# Nanobody variants against a Patescibacteria plasmid stabilization protein

Target, a plasmid stabilization protein from the Patescibacteria group (possibly one domain): MILRITKKASKKISKLETSISKQISIEILKLSQNPYSSQSKKLQSTENKYRIRIGSFRVIYKIDTQNKIISILRVADRKDIYRG

Starting nanobody: EVQLVESGGGLVQPGGSLRLSCAASGRISDFNFVAWYRQAPGKGRELVAGIILRHATNYADSVKGRFTISRDNAKNTLYLQMNSLRPEDTAVYYCVATDPDTDDWEYGNSDSFDYWGQGTLVTVSS

Predicted complex (target, then binder):
């Protein structure tokens, strides 16, 4: 699939400690190869939005199955998550 | 403006090894996506290997287990170690990167990379 990442998400990842930033980056690549991980949770939304937990962080992404695009929307610490 | 300069290409026999280097004028650690592309004679550009989000490595299926992408942030250099070379690996190899200030990042599309080197030729022939 084509991997898209918002500027907001990529900047958040770049500012994290190296070990967690690396773990998140590896998991994002895995999602681009297989977006339906057993550890993913579908959010209650009609827009095909999902969440995966990586340590204390959450990666929120969406899937466009028609165009084969996965979009990484936000990376947030659990304590700072505001759900829409 | 970022300049990328490849080196290390050459003529090698099947089964041989080469290491490609890409020297960058900007800070390579600032790029979310850096990669090696190749273009064989008469063919389109093909992604060979990439570093995604500064940490995650990705490989084309045709090179998995034989090629290794790496970088040295202190030397501002991207590498491609190529082992067990085959005639079908013959191509011009390009170092590419995406501007860190681009709003959205798209990996997997050659048009998404802002910076391209001049290329280094690798020829695998007996």
């Amino acid at each position: 699939m084509i991997l898209r990442i918002t500027k907001k998400a990529s900047k958040k990842i770049s500012k994290l400690e190296t070990s967690i930033s690396k773990q998140i980056s590896i998991e994002i690549l895995k999602l681009s190869q297989n977006p339906y991980s057993s550890q993913s949770k579908k959010l209650q939304s009609t827009e095909n939005k999902y969440r995966i937990r990586i340590g204390s962080f959450r990666v929120i992404y969406k899937i466009d199955t028609q165009n084969k695009i996965i979009s990484i929307l936000r990376v947030a610490d659990r304590k700072d998550i505001y759900r829409g | 403006e970022v300049q990328l300069v490849e080196s290390g290409g050459g003529l090698v026999q099947p089964g041989g090894s080469l290491r490609l280097s890409c020297a960058a004028s900007g800070r390579i650690s600032d790029f979310n996506f850096v990669a090696w592309y190749r273009q064989a004679p008469g063919k389109g550009r093909e992604l060979v290997a990439g570093i995604i989000l500064r940490h995650a490595t990705n490989y084309a299926d045709s090179v998995k287990g034989r090629f290794t992408i790496s970088r040295d942030n202190a030397k501002n250099t991207l590498y491609l170690q190529m082992n067990s070379l085959r005639p079908e690996d013959t191509a011009v190899y390009y170092c590419v990167a995406t501007d860190p200030d681009t709003d959205d990042w798209e990996y997997g599309n050659s048009d998404s990379f802002d910076y391209w080197g001049q290329g280094t030729l690798v020829t695998v022939s007996s």

In the starting model, the binder's CDR3 paired its backbone with the target strand region from Leu3 to Lys7. CDR2 lay against the target's helices, placing Leu53 among target Ile5, Ile13, Ser25 and Ile28, while Phe33 of CDR1 touched target Ile5.

All structures and binding outcomes were computed, not measured. Each step modified the best design so far. Numbering is sequential along each chain, and residues belong to the binder unless marked as the target's.

## The target strand and neighbouring helices

Step 1 combined Thr102Asp and Glu106Val in CDR3. Thr102 had grazed target Lys7, while Glu106 had touched target Ile2 and formed a salt bridge with target Arg4. The pair was predicted to be tolerated but was not kept. Val106 touched only target Arg4, and Asp103 lost its salt bridge to target Lys7, suggesting that neither charge pair was essential.

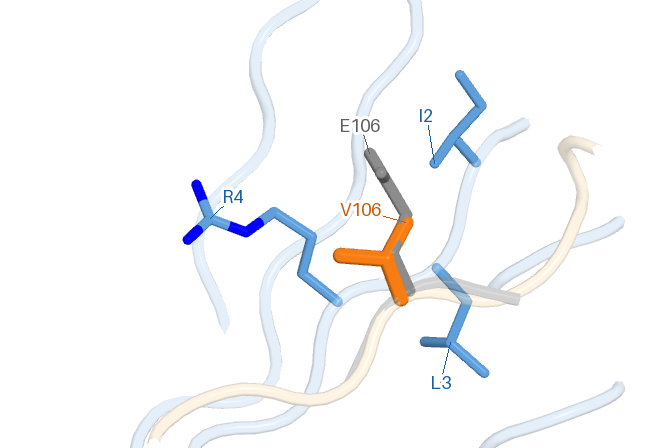
Glu106Val beside target Ile2, Leu3 and Arg4, with the old side chain gray, the new one orange and target residues blue. Here and below, any dashes link polar atoms that lie close in one sampled model; the text follows the consensus of the predictions, so the two can differ.

Step 2 made Ile52Val and Ala56Gly in CDR2. Both original residues had touched target Leu29, and Ala56 also met target Ser25 and Ile26. The variant ranked lower. It could not be placed reliably, perhaps because trimming both side chains left too little nonpolar surface against the helix.

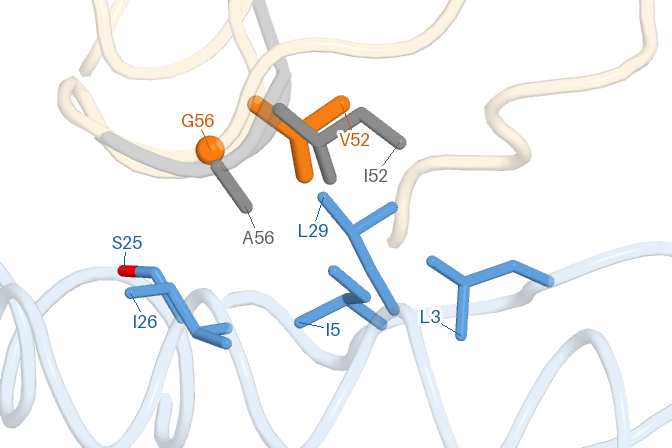
Ile52Val and Ala56Gly near target Ser25, Ile26 and Leu29.

Step 3 paired Thr57Ile with Trp105Phe. Thr57 had brushed target Leu29, and Trp105 had rested against target Ile5 and Ser10. This design came out far ahead in the prediction and became the best so far. Ile57 remained peripheral, while Phe105 retained just the backbone hydrogen bond to target Ile5. The smaller ring may have fitted more easily, but the contacts did not explain the gain, and neither substitution was tested alone.

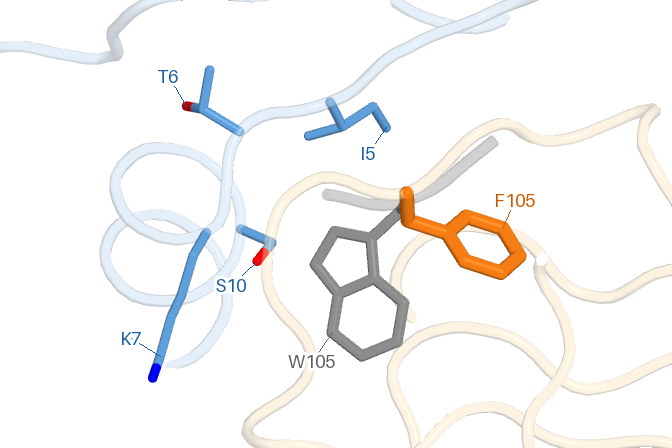
Trp105Phe beside target Ile5, Thr6, Lys7 and Ser10.

Step 4 introduced Leu53Arg and Tyr107Val. Leu53 had sat among the target's isoleucines, and Tyr107 had lain against target Leu3, sharing a backbone hydrogen bond. The combination was predicted to be very damaging. No dependable binding geometry emerged, plausibly because a charge had entered a nonpolar pocket.

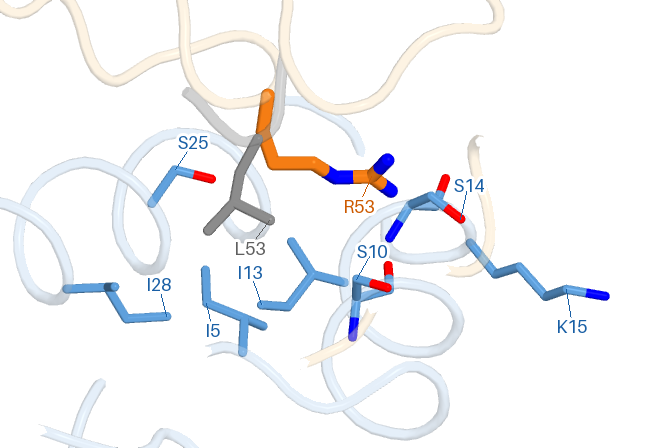
Leu53Arg laid onto the earlier design's pose, near target Ile5, Ile13 and Ile28.

Step 5 tried His55Phe and Tyr107Gln. His55 had contacted target Ser21 and Lys22, and Tyr107 target Leu3. The design fell behind in the prediction. Phe55 added target Thr18 and Gln107 preserved the existing contacts, while Phe33 gained target Ser10 and Ala56 lost target Ile26. These shifts offered no clear cause.

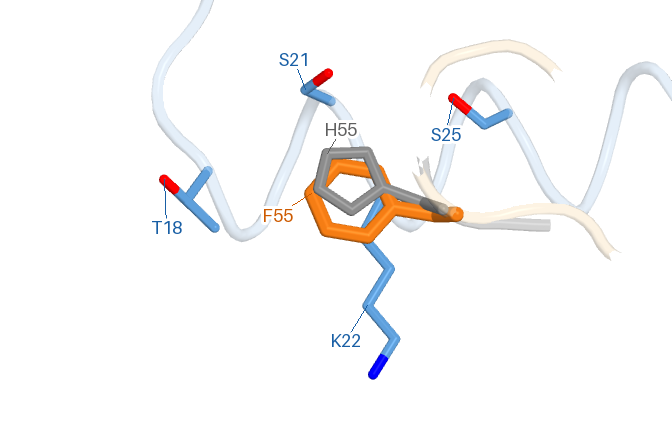
His55Phe beside target Thr18, Ser21 and Lys22.

## Around target Lys7 and Ser10

Step 6 brought in Asn32Asp and Thr98Gly. Asn32, in CDR1, had skimmed target Ser10 and Ser14, while Thr98 had no consistent target contact. The ranking hardly moved, and neither was kept. Asp32 hydrogen-bonded to target Ser10 and Pro100 gained contacts, but Asp101 and Asp104 lost hydrogen bonds to target Lys7, possibly cancelling any benefit.

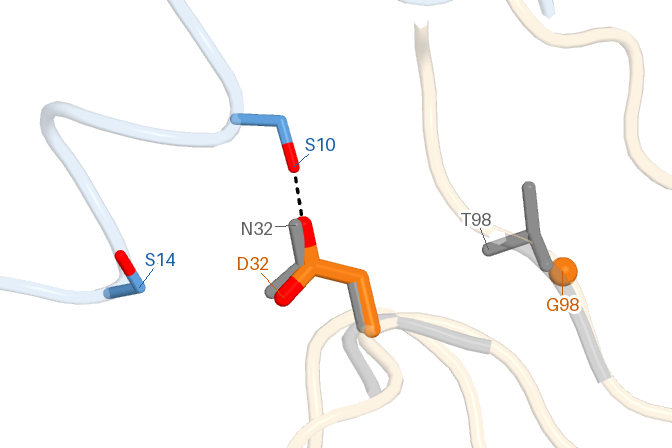
Asn32Asp and Thr98Gly, with target Ser10 and Ser14.

Step 7 combined Phe33Lys and Asp103Gln. Phe33 had leaned on target Ile5, and Asp103 had only just reached target Lys7. This variant ranked lower. Gln103 gained packing and a backbone hydrogen bond with target Lys7, but Lys33 made no lasting contact. Losing the aromatic ring may have outweighed the gains.

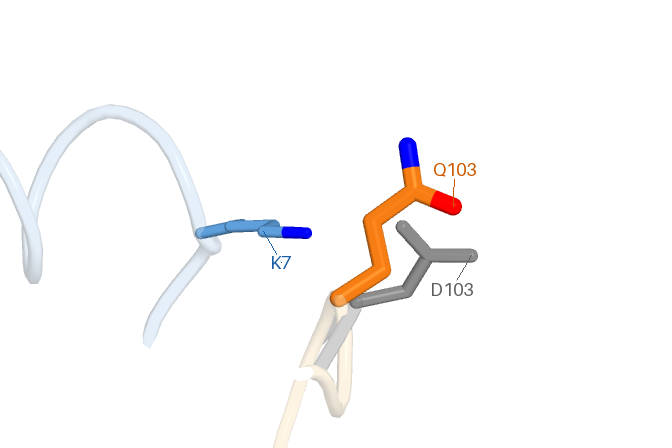
Asp103Gln beside target Lys7.

Step 8 tested Asp101Asn alone, at a residue sharing a backbone hydrogen bond with target Lys7. It came out level in the prediction and was not adopted. The bond persisted, suggesting that the negative charge mattered little.

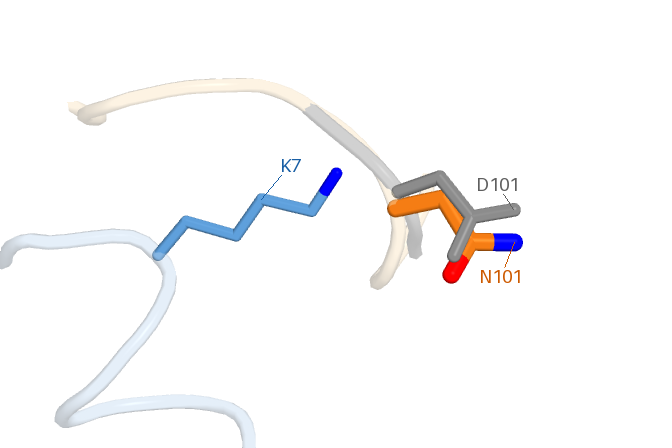
Asp101Asn beside target Lys7.

Step 9 made Asp104Thr. Asp104 had touched target Thr6 and hydrogen-bonded to the backbone of target Lys7. The substitution was predicted to be advantageous and was carried forward. Thr104 lay against target Arg4, and Asp103 regained its backbone bond with target Lys7. Threonine favors extended backbones, so it may have improved strand pairing.

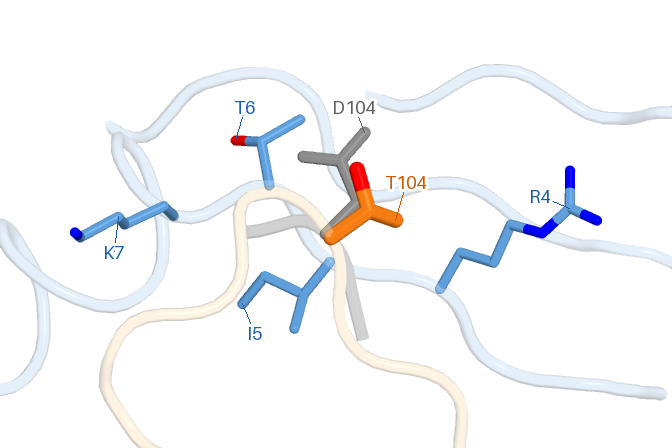
Asp104Thr along target Arg4, Ile5, Thr6 and Lys7.

Step 10 paired Arg54Lys with Phe105Ile. Arg54 had grazed target Ser10 and Ser14, and Phe105 by now rested on target Ile5 and Ser10. The pair came out behind in the prediction. Lys54 stayed marginal, while Ile105 kept the backbone bond but lost the packing, suggesting that a ring covered this surface better.

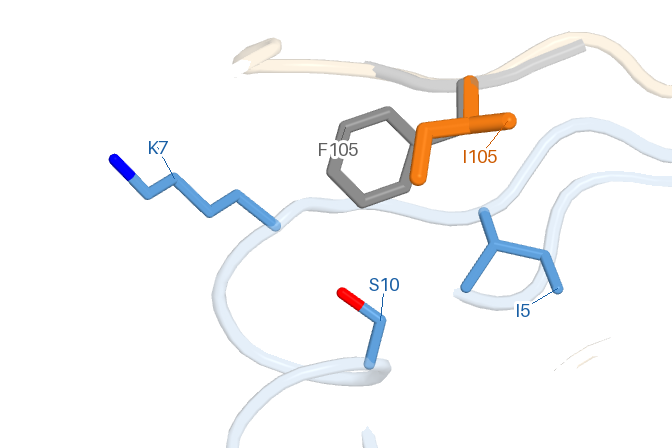
Phe105Ile near target Ile5, Lys7 and Ser10.

## The pocket and helix facing CDR2

Step 11 introduced Leu53Tyr and Tyr107Trp. Leu53 had contacted target Ile5, Ser25 and Ile28, and Tyr107 had bonded to the backbone of target Leu3. The design ranked lower. Trp107 added packing against target Leu3. Tyr53 reached target Ser10, Ile13 and Ser14, but lost target Ile28 and the backbone bond to target Ser25. The extra bulk may have shifted CDR2.

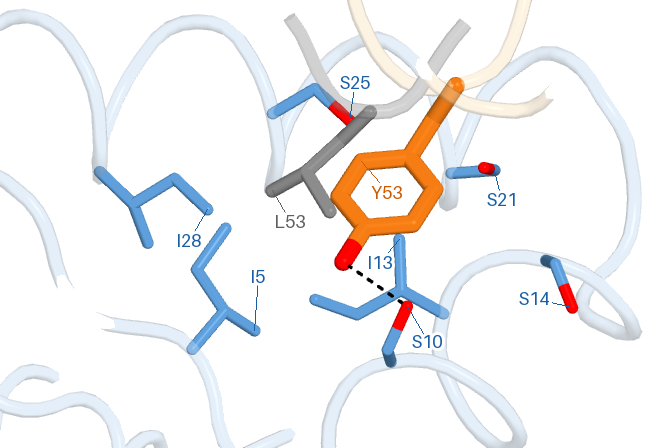
Leu53Tyr among target Ile5, Ser10, Ile13, Ser25 and Ile28.

Step 12 placed Leu53Thr alone in the same pocket. It was predicted to be damaging. Thr53 kept the backbone bond to target Ser25 and added another hydrogen bond there, but lost leucine's packing, probably because it was too short and polar.

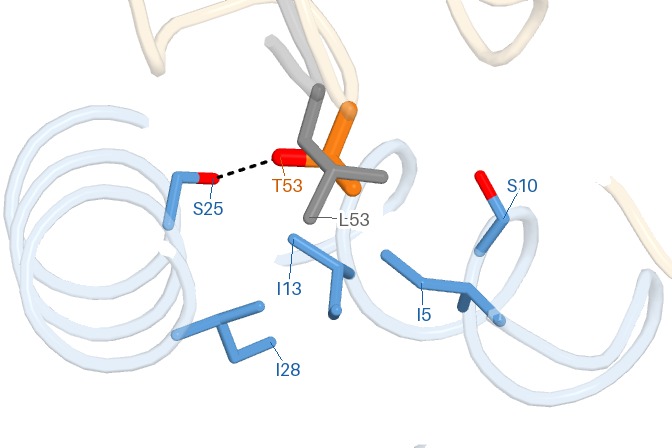
Leu53Thr near target Ile5, Ser25 and Ile28.

Step 13 replaced the same pocket residue through Leu53Arg alone. The variant ranked far lower, and its position on the target was uncertain. Arginine was thus enough to produce a drop like that in step 4, presumably because burying its charge was costly.

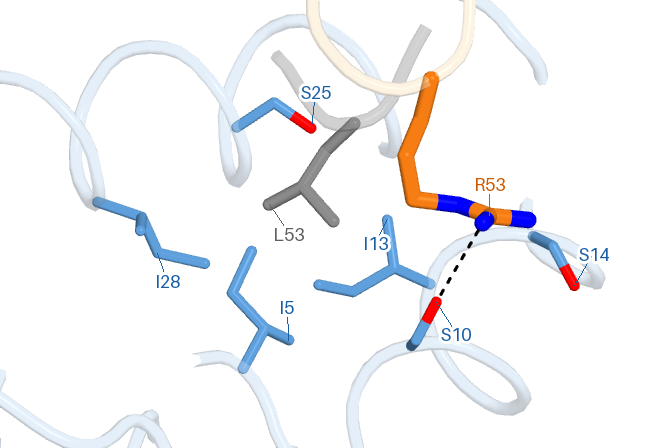
Leu53Arg near target Ile5, Ile13 and Ile28.

Step 14 combined Ala56Leu and Phe105Trp. Ala56 had sat against target Ser25, Ile26 and Leu29, and Phe105 against target Ile5 and Ser10. The prediction put this design far behind. It gave no trustworthy model of the complex. Since the starting design had accommodated Trp105, crowding by Leu56 was a plausible contributor.

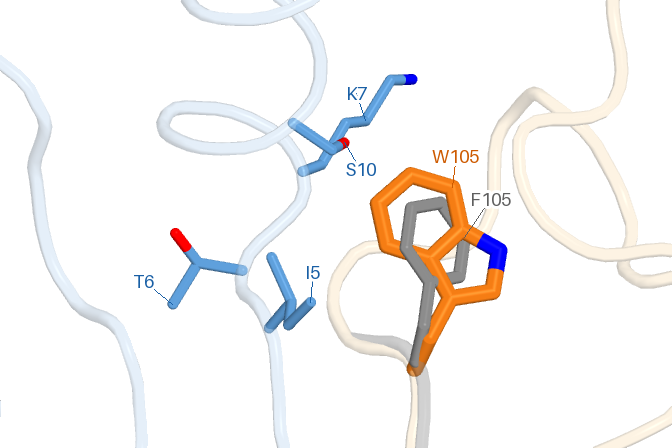
Phe105Trp beside target Ile5, Thr6, Lys7 and Ser10.

Step 15 joined Ile52Val and Asp101Asn. Ile52 had touched target Leu29, and Asp101 had hydrogen-bonded with target Lys7. The pair ranked higher and became the best design so far. Both new residues only brushed the target, leaving the gain unexplained. Asp101Asn had been neutral in step 8, hinting at a role for Val52, although the background had since changed.

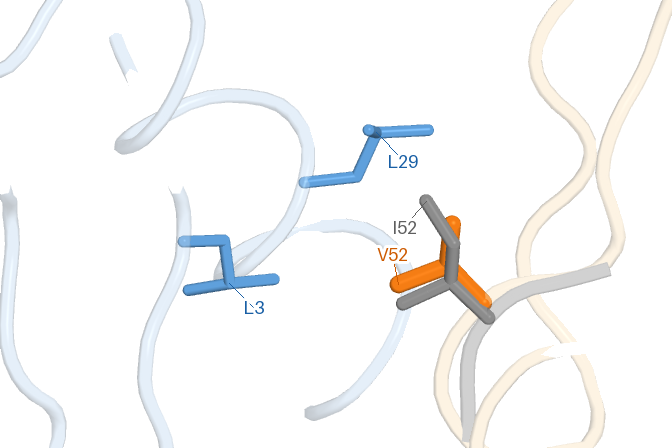
Ile52Val near target Leu3 and Leu29.

## The strand edge facing CDR3

Step 16 made Thr104Asp and Glu106Asp. Thr104 had lightly touched the target from Arg4 to Lys7, and Glu106 had engaged target Ile2 and Arg4. The variant came out behind in the prediction. Asp106 kept the salt bridge and Asp104 recovered its former contacts, but Asp103 lost its backbone bond to target Lys7, consistent with a reversal of step 9.

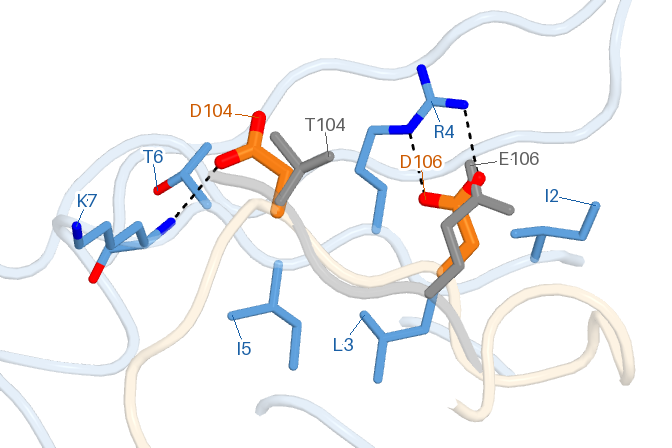
Thr104Asp and Glu106Asp along target residues Ile2 to Lys7.

Step 17 tried Glu106Asp with Tyr107Phe. Glu106 had met target Ile2 and Arg4, and Tyr107 the backbone of target Leu3. This design ranked lower. Both positions kept their contacts, although Phe105 lost target Ser10. The shorter acid may have tugged the loop, but the missing hydroxyl could also have mattered.

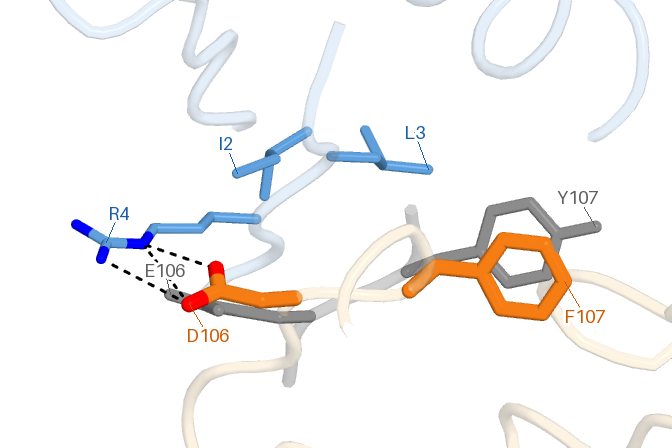
Glu106Asp and Tyr107Phe beside target Ile2, Leu3 and Arg4.

## The whole interface

The best design overall carried Ile52Val, Thr57Ile, Asp101Asn, Asp104Thr and Trp105Phe. It ranked far higher than the start, with moderate confidence in its predicted interface.

Its sequence: EVQLVESGGGLVQPGGSLRLSCAASGRISDFNFVAWYRQAPGKGRELVAGIVLRHAINYADSVKGRFTISRDNAKNTLYLQMNSLRPEDTAVYYCVATDPNTDTFEYGNSDSFDYWGQGTLVTVSS

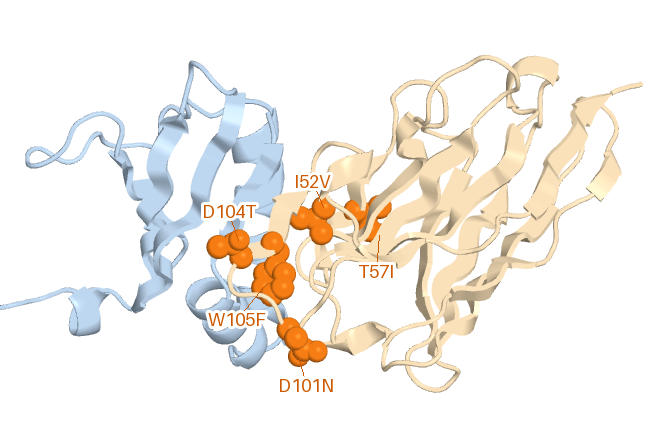
The final complex, with the target pale blue, the binder pale orange and the substituted side chains as orange spheres.

Along the target strand, the predictions favored backbone pairing through binder positions 103, 105 and 107, with threonine at 104. Phenylalanine at 105, glutamate at 106 and tyrosine at 107 featured in the best design, though each was varied only in pairs. Against the helices, the predictions favored a medium-sized nonpolar leucine at 53 and, less certainly, a small alanine at 56, with aromatic Phe33 covering target Leu3 and Ile5 nearby. They argued most clearly against a positive charge or a short polar side chain at 53. Paired substitutions also cautioned against tyrosine there, glycine or leucine at 56, lysine at 33 and isoleucine at 105.